Mutating a nanobody against 5-carboxymethyl-2-hydroxymuconate isomerase

The target is 5-carboxymethyl-2-hydroxymuconate isomerase from Streptomycetaceae.

Target sequence: MPHLTVEYSANTAGSFDPRSLAEDLHQAVVTIAGGRAGGCKTRFVRQDEVYIADGSPHYAMVHLEIALLSGRTAETKRALSAAAIDLLRRHVAPMPRFEVQCSVDIRDLDGDAYARHDEPRTEQ

Starting nanobody, numbered sequentially along the chain: EVQLVESGGGLVQPGGSLTLSCAASGFTLSGSFNAWYRQAPGKKRELVAGIGAYGGPFYMDSVKGRFTISRDNAKNSVYLQMNSLRAEDTAVYYCARRERYRGYEGDDMDSWGQGTLVTVSS

Folding the sequences together gives this model.
Amino acid sequence: MPHLTVEYSANTAGSFDPRSLAEDLHQAVVTIAGGRAGGCKTRFVRQDEVYIADGSPHYAMVHLEIALLSGRTAETKRALSAAAIDLLRRHVAPMPRFEVQCSVDIRDLDGDAYARHDEPRTEQ
Amino acid sequence: EVQLVESGGGLVQPGGSLTLSCAASGFTLSGSFNAWYRQAPGKKRELVAGIGAYGGPFYMDSVKGRFTISRDNAKNSVYLQMNSLRAEDTAVYYCARRERYRGYEGDDMDSWGQGTLVTVSS
Repeated sequence: MPHLTVEYSANTAGSFDPRSLAEDLHQAVVTIAGGRAGGCKTRFVRQDEVYIADGSPHYAMVHLEIALLSGRTAETKRALSAAAIDLLRRHVAPMPRFEVQCSVDIRDLDGDAYARHDEPRTEQ
Repeated sequence: EVQLVESGGGLVQPGGSLTLSCAASGFTLSGSFNAWYRQAPGKKRELVAGIGAYGGPFYMDSVKGRFTISRDNAKNSVYLQMNSLRAEDTAVYYCARRERYRGYEGDDMDSWGQGTLVTVSS
């Protein structure tokens, strides 16, 4: 059930491999915060129009949101955000003509309002 | 048969360094998640550090900046470099492995080593 969203400015496209990043992020989430490996879903959202600070074109961003069902301690969420920021730094290749601003936010999902349904695969 | 064998533990003074090794046999470590855990006397086993299938490391706060996890796929081994050791780092250290994400429920580690004792004593 963890939902991960990597939102990134278009000038960072190609500086990381989405598949490799998602696999490392899923392992970090499950190991640090619990949850089910089969429930982790990471989406990558490219932003073609951004305005960062004073609007200079050398600014770039990669922002990760990790949404978890509520109930983790502040210590666990801080450990997860620290691990996730390190993973972003490892996966995003150096871009010396840009200032790449990376960030991570941990959000609680309202467990009383969260619903899911999985449709099973019935054909190969 | 799947085995993980730890080595490199021992007695060290505070501020000292040790390198733990974990050699795998019966399977390859590349493409899997690997982690180090530790268990101090009277405490539950706790995560120390992990390294993902694509080499992304992460650390728990108590060891960040002092410990470094790494994996050498050619030697089928995982390492934990421990620097600036403190008395509270005294524990039995375990290497563990989980097969890469399989798409279903199952978040437990698949394999565990026997453990190697690290004692930090002044």

All structures and binding outcomes here are computed predictions, with no measurements behind them.

Round 1 makes G55K in CDR2 of the starting nanobody, which serves as the template until a variant outranks it. The change is predicted to hurt binding. A flexible glycine becomes a long, positively charged lysine, but neither design has a reliable pose on the target, so contacts cannot explain the result.

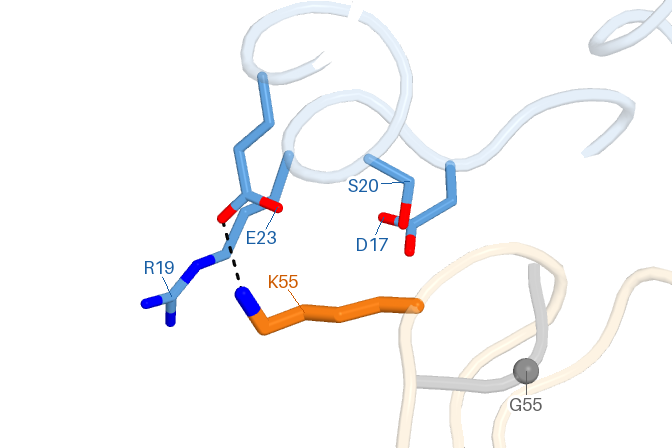
G55K near target Asp17, Arg19, Ser20 and Glu23, with the old binder laid onto the new pose, the old residue gray, the new one orange and the target residues blue. The close-ups each come from a single predicted structure, whose polar contacts are dashed; only those that persist from model to model count as bonds in the text.

Round 2 tries the opposite charge at the same position. With G55D, predicted binding comes out weaker than for the template. The pose remains uncertain, but since both charges fare worse, the cost may lie in giving up glycine.

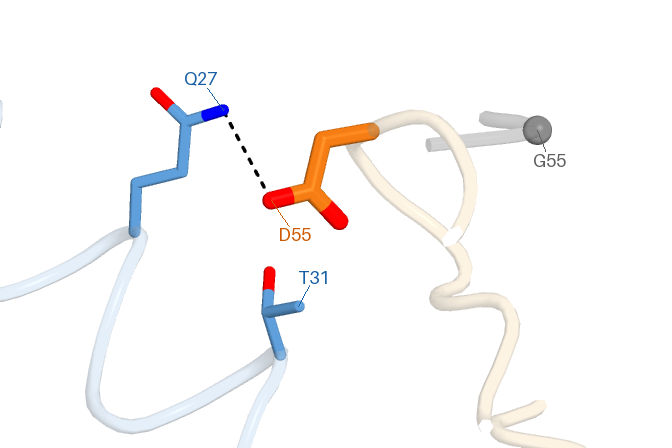
G55D near target Gln27 and Thr31, with the old binder laid onto the new pose.

Round 3 moves to CDR1 with F33Y, which is modelled as probably looser than the template. Tyrosine adds only a hydroxyl to the aromatic ring, and without a dependable pose the reason is unclear. The binder keeps Phe33.

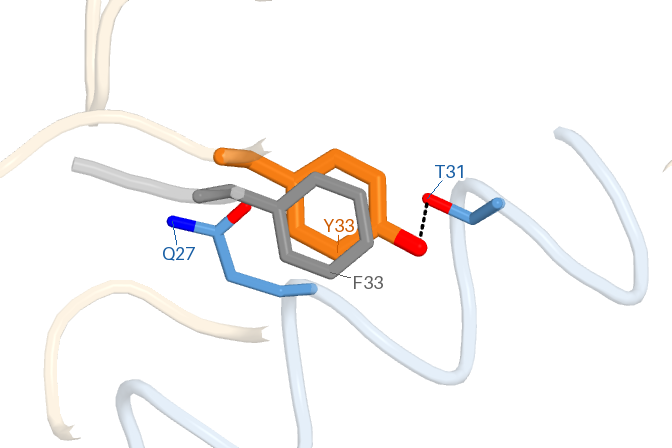
F33Y beside target Gln27 and Thr31.

Round 4 makes the same substitution in CDR2, F58Y, and predicted affinity goes down. Again there are no trustworthy contacts to show why the hydroxyl is disfavored. The binder keeps Phe58.

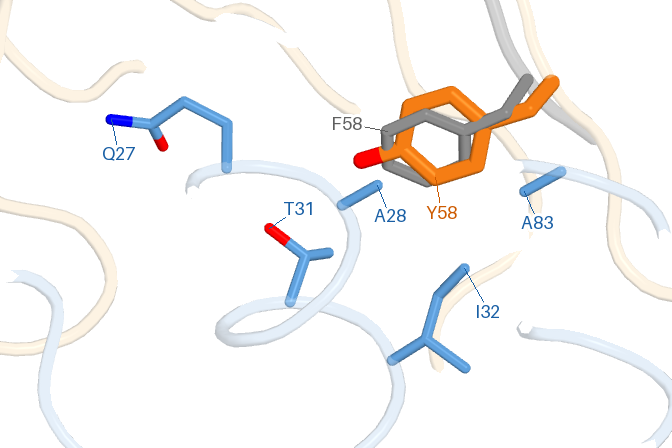
F58Y among target Gln27, Ala28, Thr31, Ile32 and Ala83.

Round 5 returns to binder position 55. In the G55Y variant, the modelled interaction is weakened, and the pose is still unresolved. Positive, negative and aromatic side chains all rank below glycine, which suggests that CDR2 needs its small size or backbone freedom here.

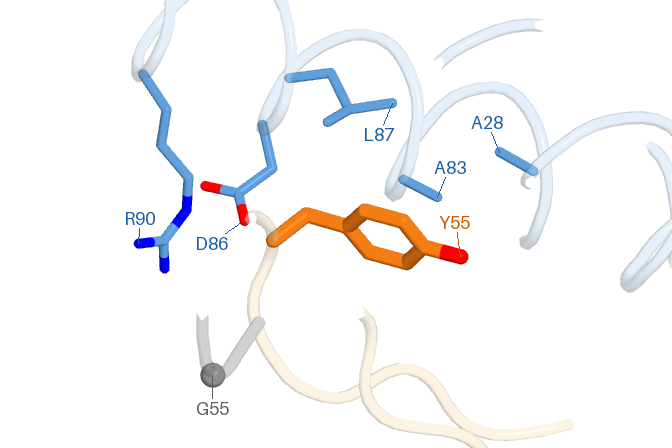
G55Y near target Ala28, Ala83, Asp86, Leu87 and Arg90, with the old binder laid onto the new pose.

Round 6 mutates the neighboring CDR2 residue. The Y54S change is predicted to help binding greatly, and the nanobody now takes a well-defined pose. Its Ser54 rests against target Ser20, hydrogen bonds to target Glu23 and uses its backbone to bond to target Asp24. A small hydrogen-bond donor plausibly lets the loop approach this acidic stretch of helix, where tyrosine may be too bulky. Y54S is carried forward in the new template.

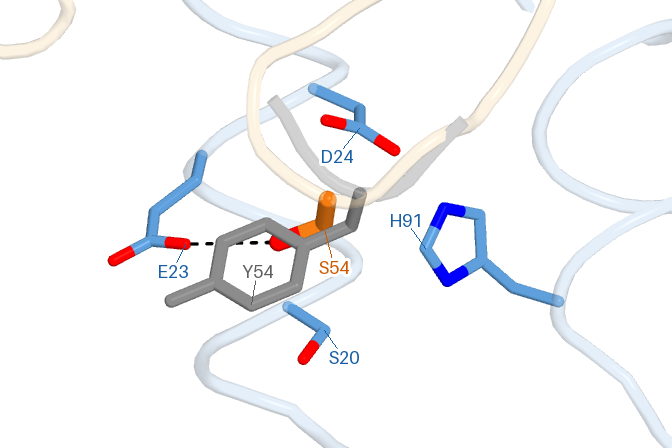
Y54S with target Ser20, Glu23, Asp24 and His91.

Round 7 turns to CDR3. With R98V, predicted binding comes out far weaker than for the template. The binder's Arg98 hydrogen bonds to target Gln27 and Thr31. Valine's short, nonpolar side chain can make no such bonds, and the variant cannot be placed reliably.

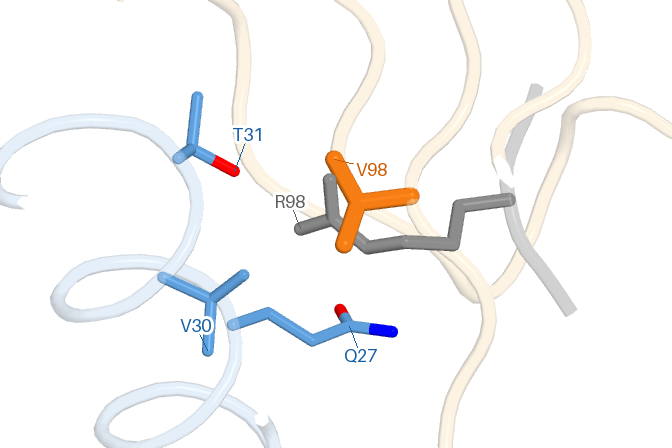
R98V with target Gln27, Val30 and Thr31.

Round 8 tests R98L, which is modelled as probably far looser than the template. Leucine reaches further than valine, yet the pose again becomes uncertain. Hydrophobic bulk seems no substitute for arginine's length and polar tip, so the binder keeps Arg98.

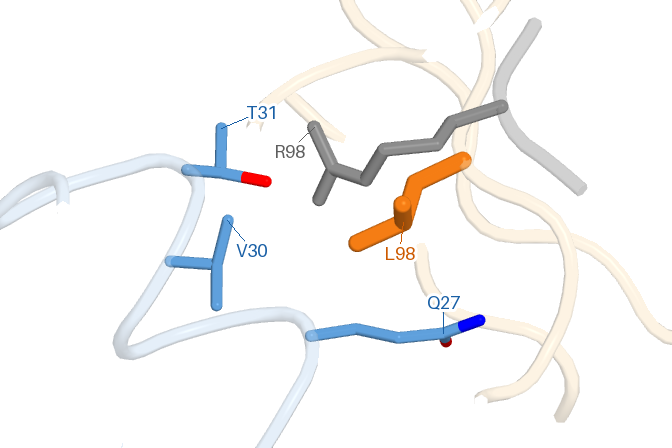
R98L with target Gln27, Val30 and Thr31.

Round 9 makes A53S in CDR2, and predicted affinity goes up. The alanine offers only a backbone hydrogen bond to target Asp24. Serine keeps it and engages target Gln27 through both backbone and hydroxyl, while the binder's Arg98 gives up its own bond to that glutamine. The exchange appears to anchor CDR2 more firmly to the helix. A53S joins the template.

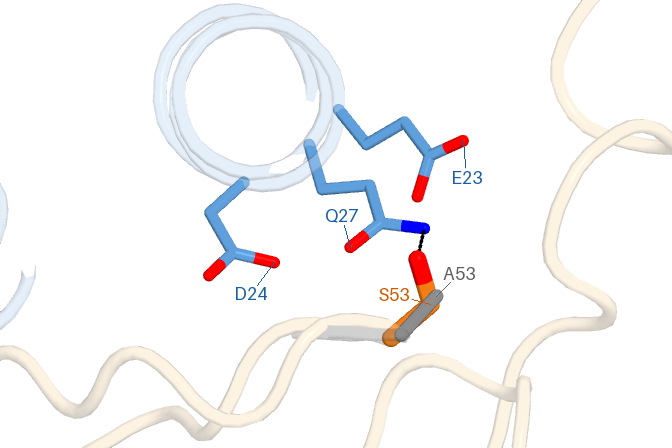
A53S with target Glu23, Asp24 and Gln27.

Round 10 moves further along CDR2. In the Y59R variant, the modelled interaction is preserved at about the same level. Both residues bond to target Asp86 through their backbone. Arginine adds a salt bridge to that aspartate but sits near the like charge of target Arg89. Meanwhile, the binder's Lys64 loses its salt bridge to target Asp86 and its hydrogen bond to the backbone of target Ala82. Gains and losses seem to cancel, and the template keeps Tyr59.

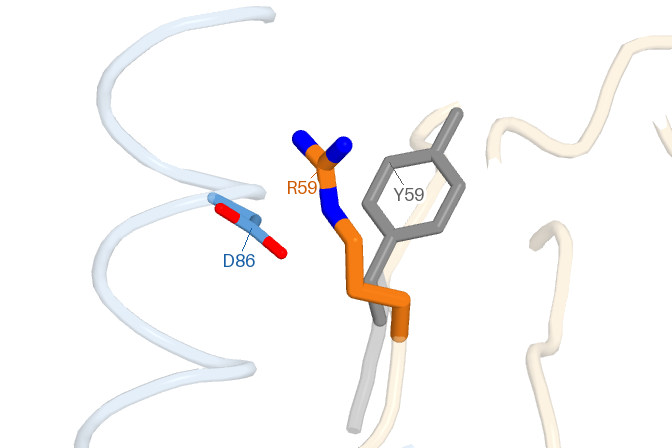
Y59R beside target Asp86.

Round 11 introduces G52S in CDR2, a change predicted to hurt binding badly. The glycine only grazes target Asp24 and Gln27, yet with serine no dependable pose emerges. There may be no room for a side chain, or the loop may need a conformation that favors glycine. A residue can matter despite making little contact, and the binder keeps Gly52.

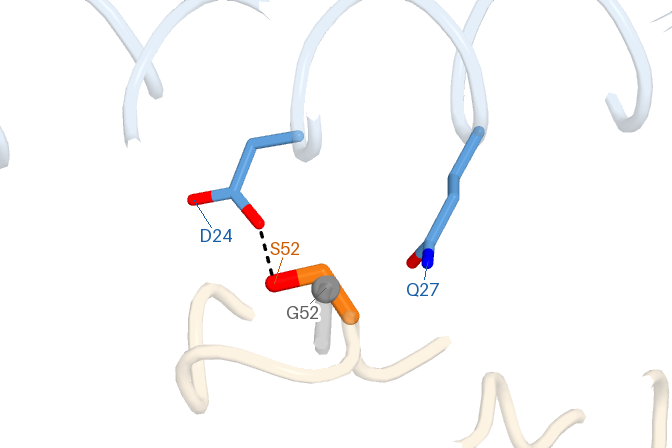
G52S beside target Asp24 and Gln27.

Round 12 revisits binder position 58. With F58S, predicted binding comes out far weaker than for the template. The phenylalanine ring lies against target Ala28, Ile32, Ala83, Asp86 and Leu87, a mostly hydrophobic patch spanning two helices. Small, polar serine presumably leaves that patch uncovered, and the variant has no settled pose. The phenylalanine stays.

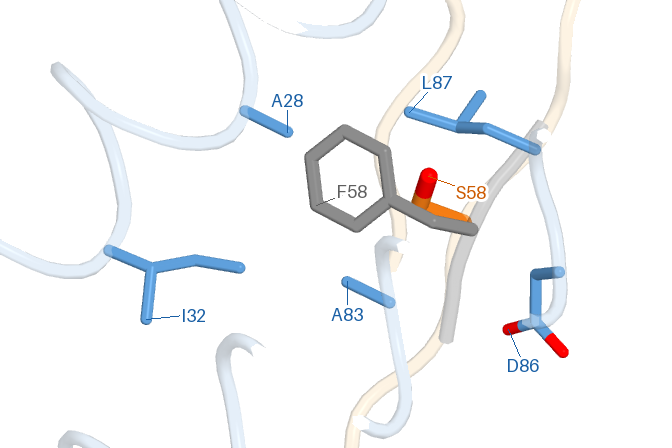
F58S laid onto the earlier design's pose, with target Ala28, Ile32, Ala83, Asp86 and Leu87.

Round 13 tests S53K in CDR2, which is modelled as probably far looser than the template. Where serine hydrogen bonds to target Asp24 and Gln27, lysine merely brushes them. Elsewhere, binder Phe58 loses target Leu87, binder Met60 loses target Ile32, and the backbone of binder Tyr59 no longer bonds to target Asp86. Binder Phe58, Arg98 and Tyr101 gain contacts with target Thr31, Gln27 and Ala37, respectively, but these evidently do not compensate. The long side chain seems to push the binder out of position, and serine is retained.

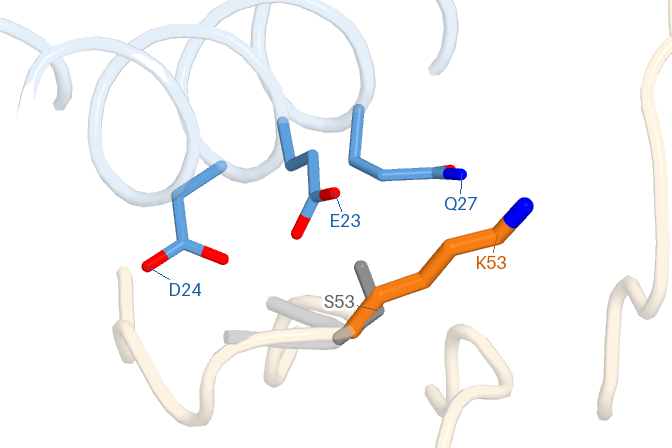
S53K with target Glu23, Asp24 and Gln27.

Round 14 makes G103D in CDR3, and predicted affinity goes up. The glycine hardly meets the target's Arg36, Ala37 and Gly38. Aspartate lies against that arginine, forms a salt bridge with it and hydrogen bonds to the backbone of target Ala37 and Gly38. A carboxylate is a likely fit for a site offering both a positive charge and backbone NH groups.

The neighboring residues adjust too. Binder Tyr104 trades contact with target Gly38 for target Val30 and gains a backbone-to-backbone bond with target Ala37. Binder Glu105 now meets target Arg36, while binder Asp107 leaves target Val30. G103D joins the template.

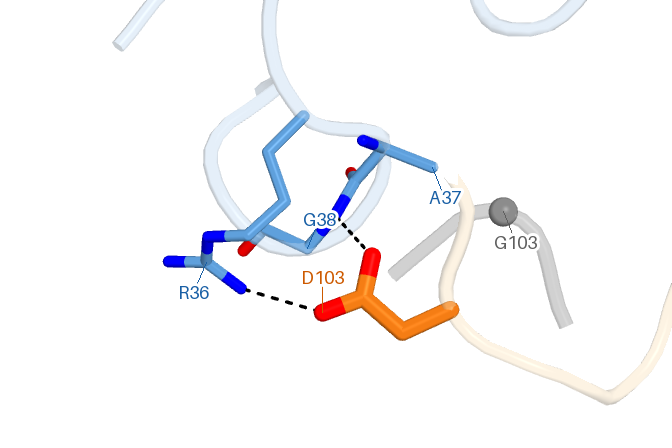
G103D with target Arg36, Ala37 and Gly38.

Round 15 places an aspartate in CDR2. In the F58D variant, the modelled interaction is greatly weakened. The ring's contacts with target Ala28, Ile32, Ala83 and Leu87 give way to an uncertain pose. As with serine, losing hydrophobic packing is the likely cause, and a negative charge near target Asp86 may add to the cost. The template is unchanged.

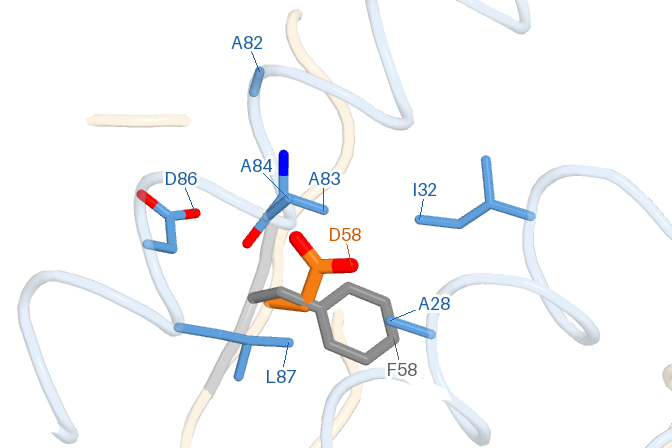
F58D laid onto the earlier design's pose, with target residues including Ala28, Ile32, Ala83, Asp86 and Leu87.

Round 16 restores the starting residue at binder position 53. The S53A change is predicted to hurt binding. Alanine keeps the backbone bonds to target Asp24 and Gln27 and touches target Glu23, but it lacks the side-chain bond to that glutamine. This points to the hydroxyl as the source of serine's advantage, and the binder keeps Ser53.

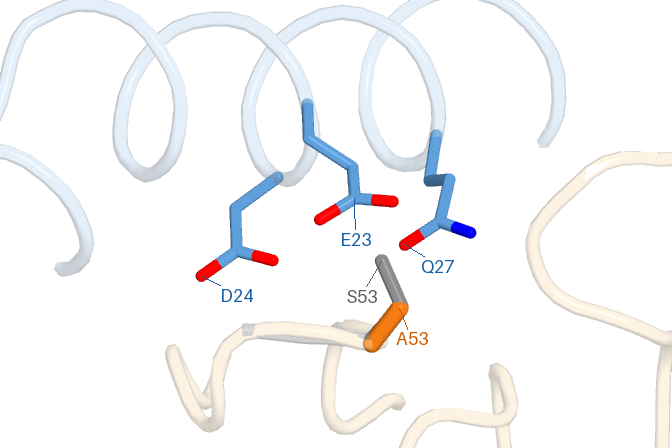
S53A with target Glu23, Asp24 and Gln27.

Round 17 tests S54K in CDR2, which is modelled as probably looser than the template. Lysine lies along target Ser20, Glu23 and Asp24 and keeps the backbone bond to the aspartate, but it loses serine's hydrogen bond to the glutamate and forms no salt bridge. Although binder Ser53 picks up a bond to target Glu23, binder Phe58 loses target Leu87 and binder Tyr59 loses its bond to target Asp86. As with tyrosine here, bulk may disturb how the loop sits. The serine stays.

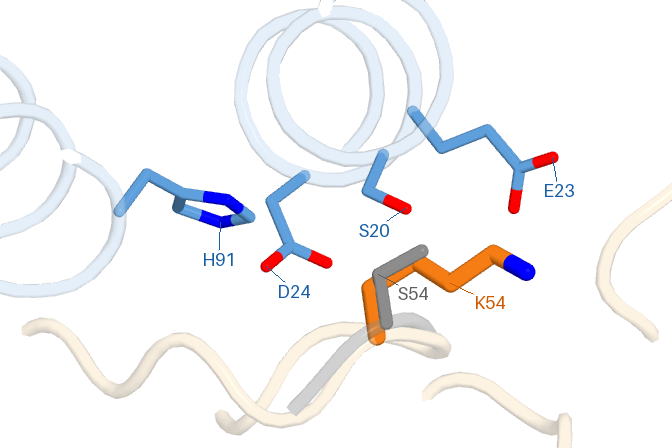
S54K with target Ser20, Glu23, Asp24 and His91.

The best design overall is the template from round 14, carrying A53S, Y54S and G103D. It is predicted to bind far better than the starting nanobody, and its interface is modelled with confidence.

Final sequence: EVQLVESGGGLVQPGGSLTLSCAASGFTLSGSFNAWYRQAPGKKRELVAGIGSSGGPFYMDSVKGRFTISRDNAKNSVYLQMNSLRAEDTAVYYCARRERYRDYEGDDMDSWGQGTLVTVSS

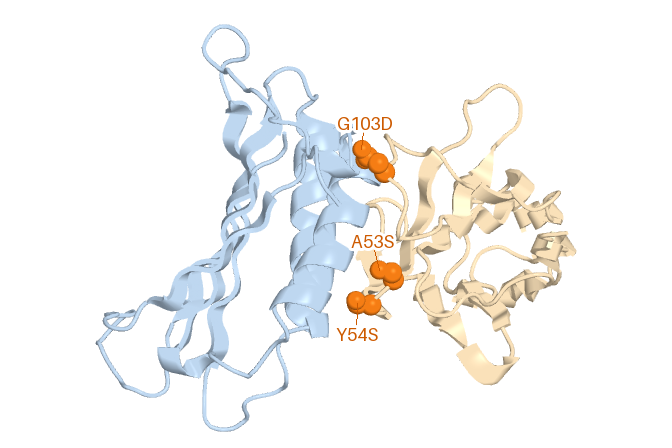
The whole final complex, with the target pale blue, the binder pale orange and the side chains that differ from the start as orange spheres.

Against this target, the predictions favor a compact CDR2 along the helix bearing target Glu23, Asp24 and Gln27. Small hydroxyl side chains suit binder positions 53 and 54, with the largest gain at 54, and glycine is preferred at 52 and 55. Binder position 58 favors phenylalanine for the hydrophobic patch formed by target Ala28, Ile32, Ala83 and Leu87. Nearby, binder Lys64 and the backbone of binder Tyr59 engage target Asp86, while binder Phe33 rests on target Gln27 and Thr31.

In CDR3, the predictions favor arginine at 98, reaching target Thr31, and aspartate at 103, pairing with target Arg36 and the backbone just after it. Binder Arg100 also forms a salt bridge with target Glu23, and binder Tyr104 and Gly106 make backbone bonds with target Ala37 and Gly35, though no mutation tests these positions.

The predictions disfavor bulky residues at binder positions 53 and 54, side chains at 52 and 55, small polar or acidic residues at 58, and aliphatic residues at 98. Tyrosine at 33 or 58 also ranks lower, though it is tested only in the starting design. An added charge appears to pay off only when it reaches a partner without displacing an existing salt bridge or unseating the loop.